Side-chain replacements in a minibinder against an archaeal SCP2 domain protein

Target, an archaeal SCP2 domain-containing protein (possibly one domain of it): MVGIINNKGDKGSKETLMNAIERFNEKCKTDEKLRNELRDVVKKVNIEIIDDKNYCFVLKNAMISGFDEGTVEKPDITIISNRETINGLMKKEISPFKAYATGKIKIKGSLMDLLRLKEFLN

Starting binder, 67 residues: SEREELIEAMKEAVREMGEVTEKEMIATMRFVMALFGVDDEEELREAREYIRREVKELVEEIFGLLD

Co-folded model of the target and the binder:
């Protein structure tokens, strides 16, 4: 009868991602530079969390909408990670750039995959 | 010569691919950083420079194969 240590993990990455999305959408409303950088970006996004569930949404007009469980068939971007890394990102214990550079998150897409070609050319 | 013209056309296509790839990766990283609440300008600059360097190295390696 060991009690559950903390039930935050039971709601898992869904609530964490919903909060991140809400903050992202609010930030884009107030940060003109960020909004302009993303204005023409249209991406279908899958987030695959290996030890949790998969999620999807659409980024368009510097706004995320359509957040749901599951994946879309032809995403423009797939972000692959695990619960530990997602939690560390949200707690700001590791930056997204450093997580990407060290392989703790993987970002796949047709153009993003071209950098994997460098490893074959070396 | 025809060979030299072909090689230069291939290099131009590779250069264009590199420009598109760089823009796409920078926009993607900016989005991912914003999703996780990062707006530190030094970190943003570091990420952009890393991506530019990686793409430049890829293009240069491909150019070497065409020579």

The site is a largely hydrophobic surface of target helices and strands, edged with charged residues. The binder's first helix lies against target residues such as Phe24, Phe57 and Leu111, a short loop passes Lys92, and the second helix runs by Phe97 and Lys118.

All structures and effects here come from computation, and none has been measured. Each candidate is made from the parent, meaning the best design so far, and compared with it.

1. G37D with E43S leaves predicted affinity about the same. In the binder's loop, Asp37 keeps the backbone hydrogen bond to target Lys92, adds salt bridges to Lys27 and Lys92, and touches Arg23. Ser43, in the second helix, loses the glutamate's hydrogen bond to target Ser95. Gain and loss may cancel, or neither may matter much. The parent stays.

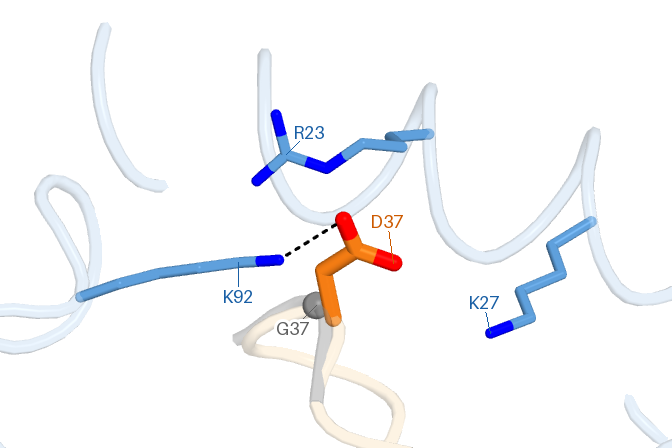
G37D beside target Arg23, Lys27 and Lys92, with the old side chain gray, the new one orange and target residues blue, as in all the close-ups. Throughout, dashed lines are the polar contacts of just the one model drawn; the description keeps to bonds found in a majority of the models.

2. L35K with V38A is predicted to bind far worse. Binder Leu35 rests against target Ala20 and Ile21, and Val38 against Pro96, but the candidate cannot be docked with confidence, so its contacts are unknown. A charge in a greasy spot is the likely trouble, although the shortened side chain at 38 could contribute. Both are dropped.

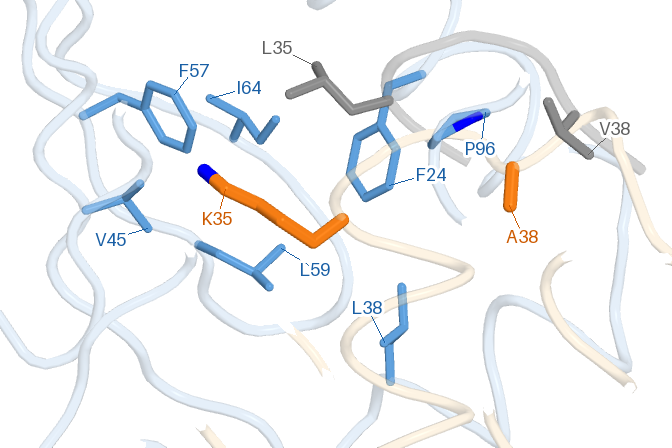
L35K and V38A laid onto the parent's pose, with target Phe24, Leu38, Val45, Phe57, Leu59, Ile64 and Pro96.

3. V32I makes no real difference to predicted binding. Val32, in the binder's first helix, only grazes target Ile79, Pro96, Ile105 and Ile107, while the slightly longer isoleucine settles against Ile79 and Ile107. There seems to be room for the extra carbon but no reward, so valine stays.

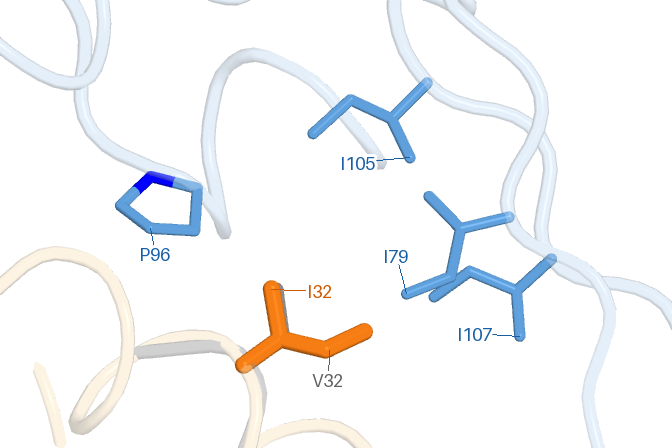
V32I among target Ile79, Pro96, Ile105 and Ile107.

4. For E46P, the predicted effect is neutral. Binder Glu46 leans on target Phe97, which proline hardly reaches, and binder Glu43 loses its hydrogen bond to target Ser95. Proline usually strains a helix, but may be tolerated this near the start of the second one. It is not kept.

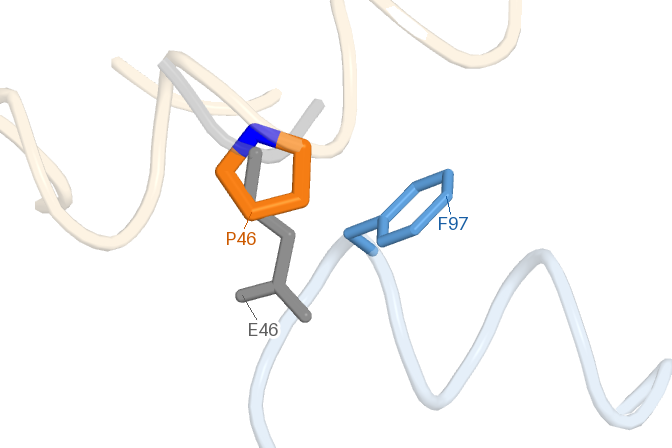
E46P next to target Phe97.

5. With F36L and A47F, predicted affinity falls sharply. Binder Phe36 fills a patch made of target Ile86, Leu89, Met90 and Pro96, and the smaller leucine no longer reaches Ile86. Binder Ala47 sits against target Phe97, whereas Phe47 finds no stable contact. An underfilled patch, a ring too large for its place, or both could be responsible. The parent stands.

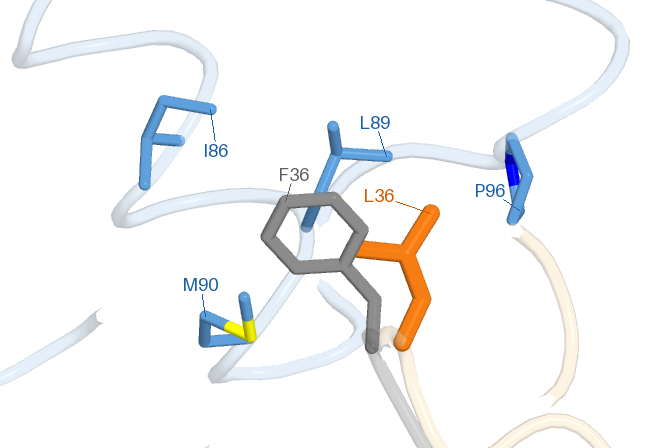
F36L with target Ile86, Leu89, Met90 and Pro96.

6. Y50H is predicted to boost binding. In the binder's second helix, histidine lies against target Phe97 just as tyrosine does. The differences appear in the first helix, where Thr21, Thr28 and Met29 pick up target Leu111, Ile107 and Pro96 respectively, while Arg30 loses Leu34. Perhaps the smaller ring lets the binder seat more closely. This becomes the parent.

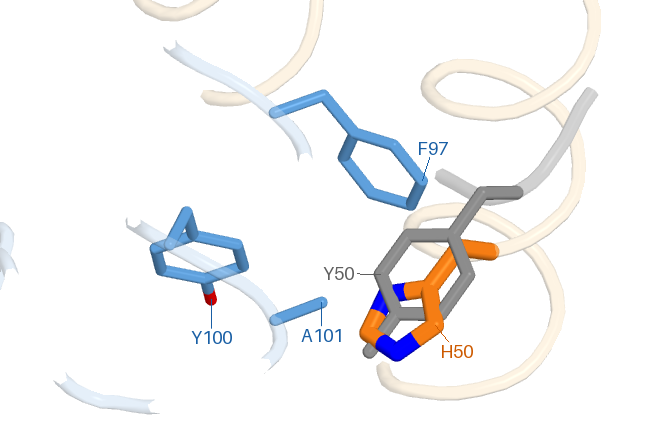
Y50H near target Phe97, Tyr100 and Ala101.

7. M29W with V55Y has a strongly negative predicted effect. Trp29 keeps the methionine's contacts with target Pro96, Phe97 and Tyr100 and adds Ile107. Tyr55 presses on target Leu114, which valine only brushes. These added contacts do not explain the loss, though binder Thr28, Val32 and Glu43 each give up a contact, suggesting that the extra bulk displaces neighbours. Neither is kept.

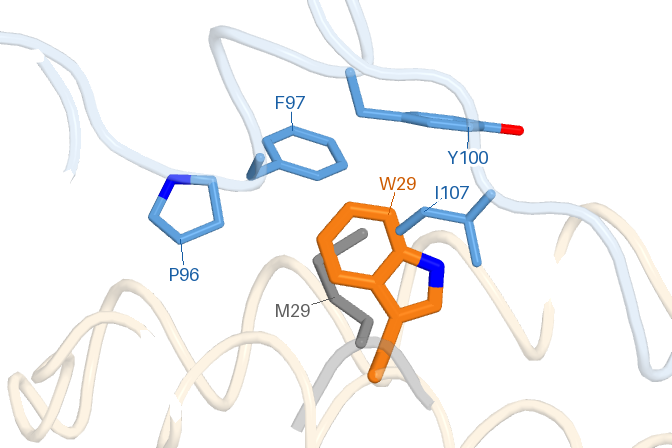
M29W with target Pro96, Phe97, Tyr100 and Ile107.

8. Predicted affinity rises with F31M. In the middle of the binder's first helix, methionine touches the same target residues as phenylalanine: Phe24, Phe57, Leu59 and Ile64. A flexible chain may fit this hydrophobic pocket more comfortably than a rigid ring. Binder Glu24 also gains contact with target Ile77 and Gly109, while Thr28 loses Ile77. Met31 joins His50 in the parent.

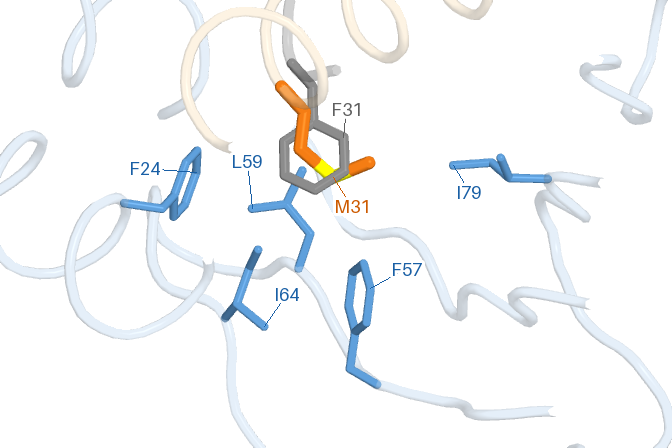
F31M among target Phe24, Phe57, Leu59, Ile64 and Ile79.

9. E24Q with I62A is predicted to diminish binding. Binder Glu24 forms a salt bridge with target Lys43 and hydrogen bonds to the side chain and backbone of Ser110. The uncharged glutamine retains only a contact with Ile77. In the second helix, Ala62 still touches target Leu117 but loses the isoleucine's reach to Leu114 and Lys118. Either loss could account for the result, and both replacements are discarded.

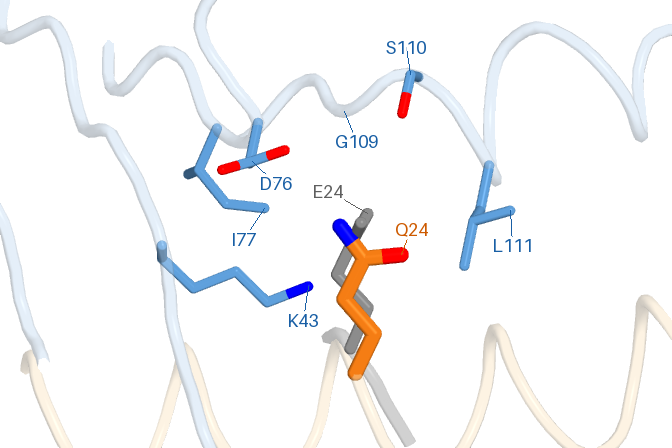
E24Q with target Lys43, Asp76, Ile77, Gly109, Ser110 and Leu111.

10. T21P is predicted to bind much worse. Binder Thr21 hydrogen bonds to the side chain and backbone of target Ser110 and nestles against Leu111 and Leu114. Proline keeps only the Leu111 contact. With neither a hydroxyl nor a backbone NH, it cannot donate hydrogen bonds and probably distorts the first helix as well. Threonine stays.

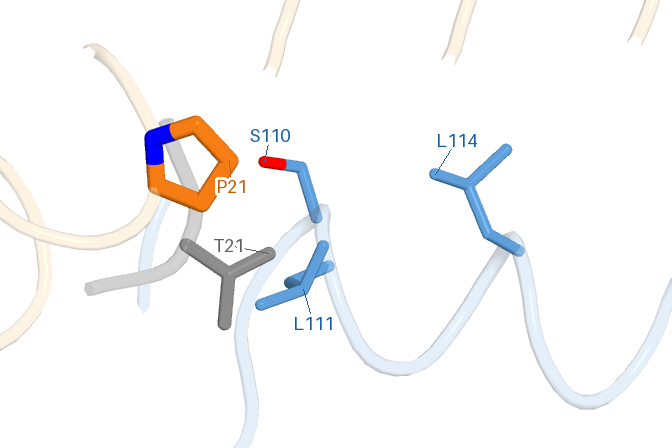
T21P beside target Ser110, Leu111 and Leu114.

11. E54A brings a large fall in predicted affinity. In this parent, Glu54 reaches from the binder's second helix to hydrogen bond with target Tyr100, while alanine makes no lasting contact. Binder Thr21 also loses a hydrogen bond to target Ser110, so the glutamate may help position the wider interface. The parent is unchanged.

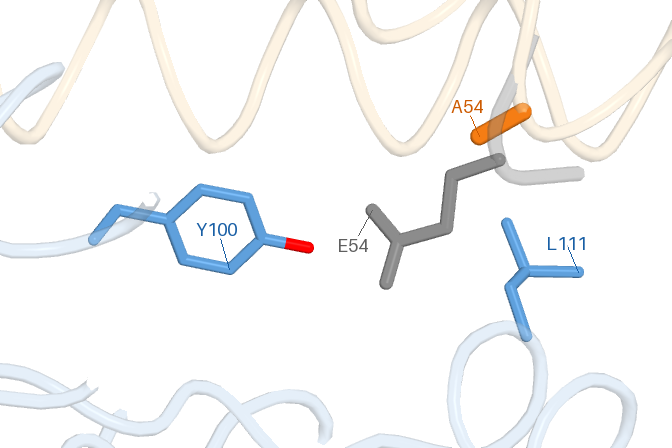
E54A with target Tyr100 and Leu111.

12. The predicted effect of M17W with E24I is negative. Trp17 keeps the methionine's contacts with target Asp113 and Leu114 but loses Leu117. Ile24 merely skims target Lys43, Ile77 and Ser110, with no salt bridge or hydrogen bonds. Together with candidate 9, this suggests that position 24 needs its carboxylate, although it is never changed alone. Both are dropped.

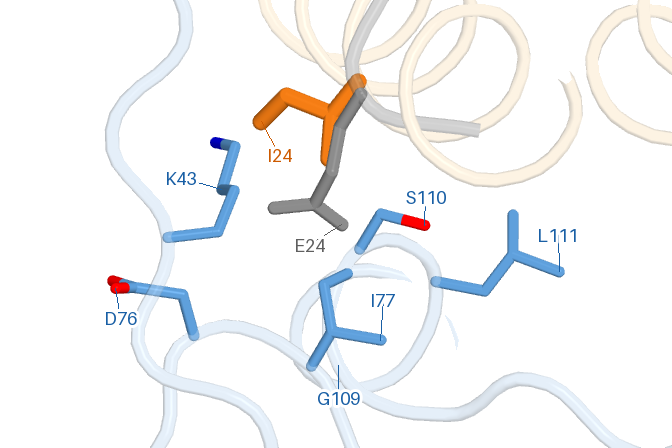
E24I with target Lys43, Asp76, Ile77, Gly109, Ser110 and Leu111.

13. G18E with L35K is predicted to diminish binding greatly. In the parent, binder Gly18 is just within reach of target Leu114, and Leu35 is tucked among Ala20, Ile21, Phe24 and Ile64. No reliable binding arrangement emerges for the candidate. Lys35 is shared with candidate 2, which makes a buried charge the main suspect, without clearing Glu18. Neither goes forward.

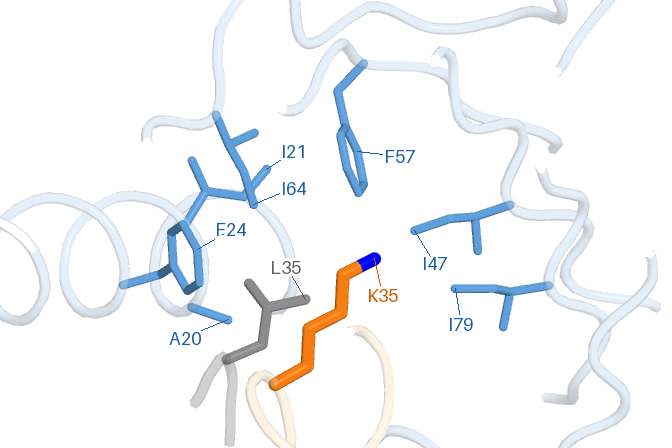
L35K laid onto the parent's pose, with target Ala20, Ile21, Phe24, Ile47, Phe57, Ile64 and Ile79.

14. With M17L and T21S, predicted binding holds roughly level. Leu17 touches target Asp113 and Leu114 but not Leu117. Ser21 keeps the hydrogen bond to the backbone of target Ser110 and the Leu114 contact, while losing the bond to the Ser110 side chain and the Leu111 contact. Set against proline, this suggests that a small hydroxyl residue is enough here. The parent is retained.

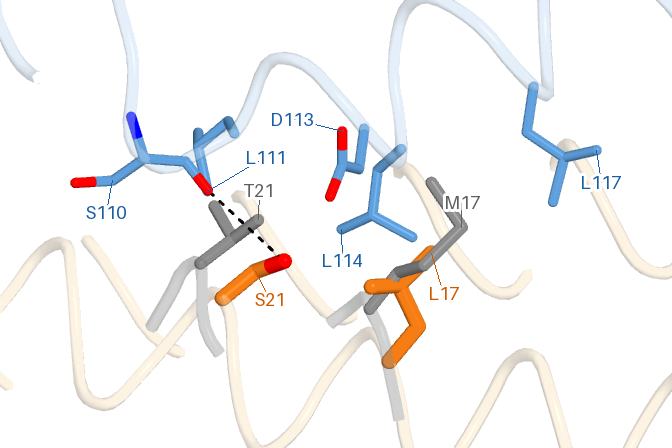
T21S and M17L with target Ser110, Leu111, Asp113, Leu114 and Leu117.

15. M33I neither raises nor lowers predicted affinity appreciably. Both side chains rest on target Pro96 from the binder's first helix, so either hydrophobic shape seems to serve. Binder Gly37 loses its backbone hydrogen bond to target Lys92, among other shifts, with no evident net cost. Methionine stays.

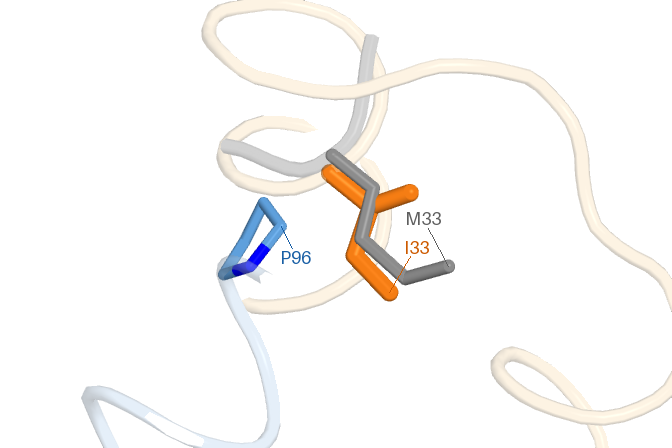
M33I against target Pro96.

16. E41K is predicted to bind about as well as the parent. Early in the binder's second helix, it trades a salt bridge with target Lys33 for two positive charges close together. The pair is probably exposed enough for water to screen it and for the lysines to move apart. The replacement is not adopted.

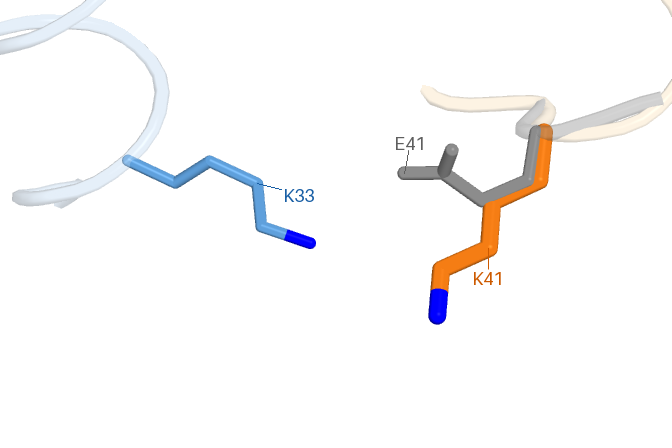
E41K near target Lys33.

17. A27Q with R30I has a positive predicted effect. Binder Ala27 scarcely meets target Leu38 and Val41, whereas Gln27 hydrogen bonds to Asp40 and the backbone of Glu37 and lies against Val41. Ile30 gives up the arginine's Leu34 contact and Glu37 salt bridge, and packs against Glu37 and Leu38 instead. Binder Lys23 also gains a salt bridge to target Asp40. The pair seems to fit this edge better, though neither can be credited alone, and both are kept.

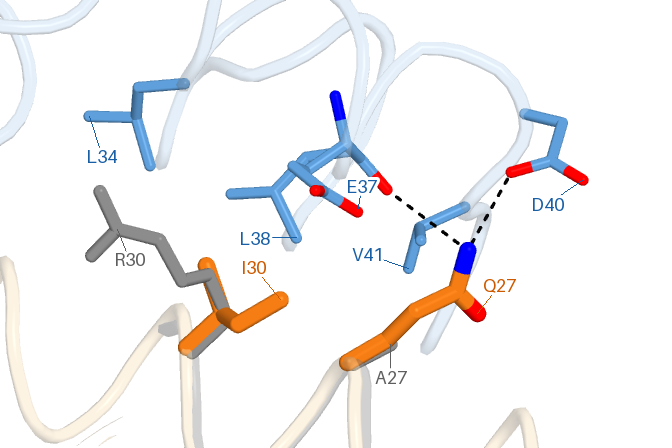
R30I and A27Q with target Leu34, Glu37, Leu38, Asp40 and Val41.

Candidate 17 is the best design overall. It carries Y50H, F31M, A27Q and R30I, has a confidently modelled interface, and is predicted to bind far better than the starting binder.

Final sequence: SEREELIEAMKEAVREMGEVTEKEMIQTMIMVMALFGVDDEEELREAREHIRREVKELVEEIFGLLD

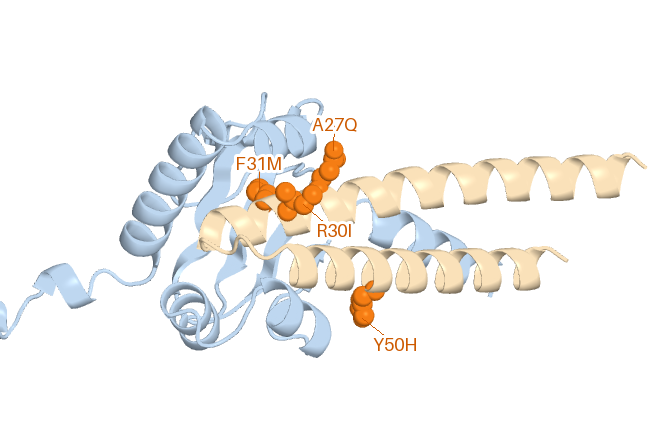
The whole final complex, with the target pale blue, the binder pale orange and side chains that differ from the start as orange spheres.

For this target, the predictions favor a hydrophobic centre on the binder's first helix, with side chains sized to fit. That means methionine over phenylalanine at 31, in the target's Phe24 and Phe57 pocket, and probably leucine at 35 and phenylalanine at 36. Near target Phe97, they prefer histidine to tyrosine at binder position 50.

Around that centre, they favor well-placed polar groups: a small hydroxyl residue at binder 21 for target Ser110, glutamate at 54 for Tyr100 and, less certainly, glutamate at 24 for Lys43 and Ser110. Binder Gln27 and Ile30 together suit the target's edge from Glu37 to Val41. Positions 32, 33, 41 and 46 tolerate the replacements tried, and added or lost salt bridges at the rim need not change predicted affinity.

The clearest things to avoid are proline at 21 and alanine at 54. Lysine at 35, large aromatics at 17, 29, 47 or 55, and trimming Phe36 or Ile62 also go with weaker predicted binding, though each appears only alongside another replacement.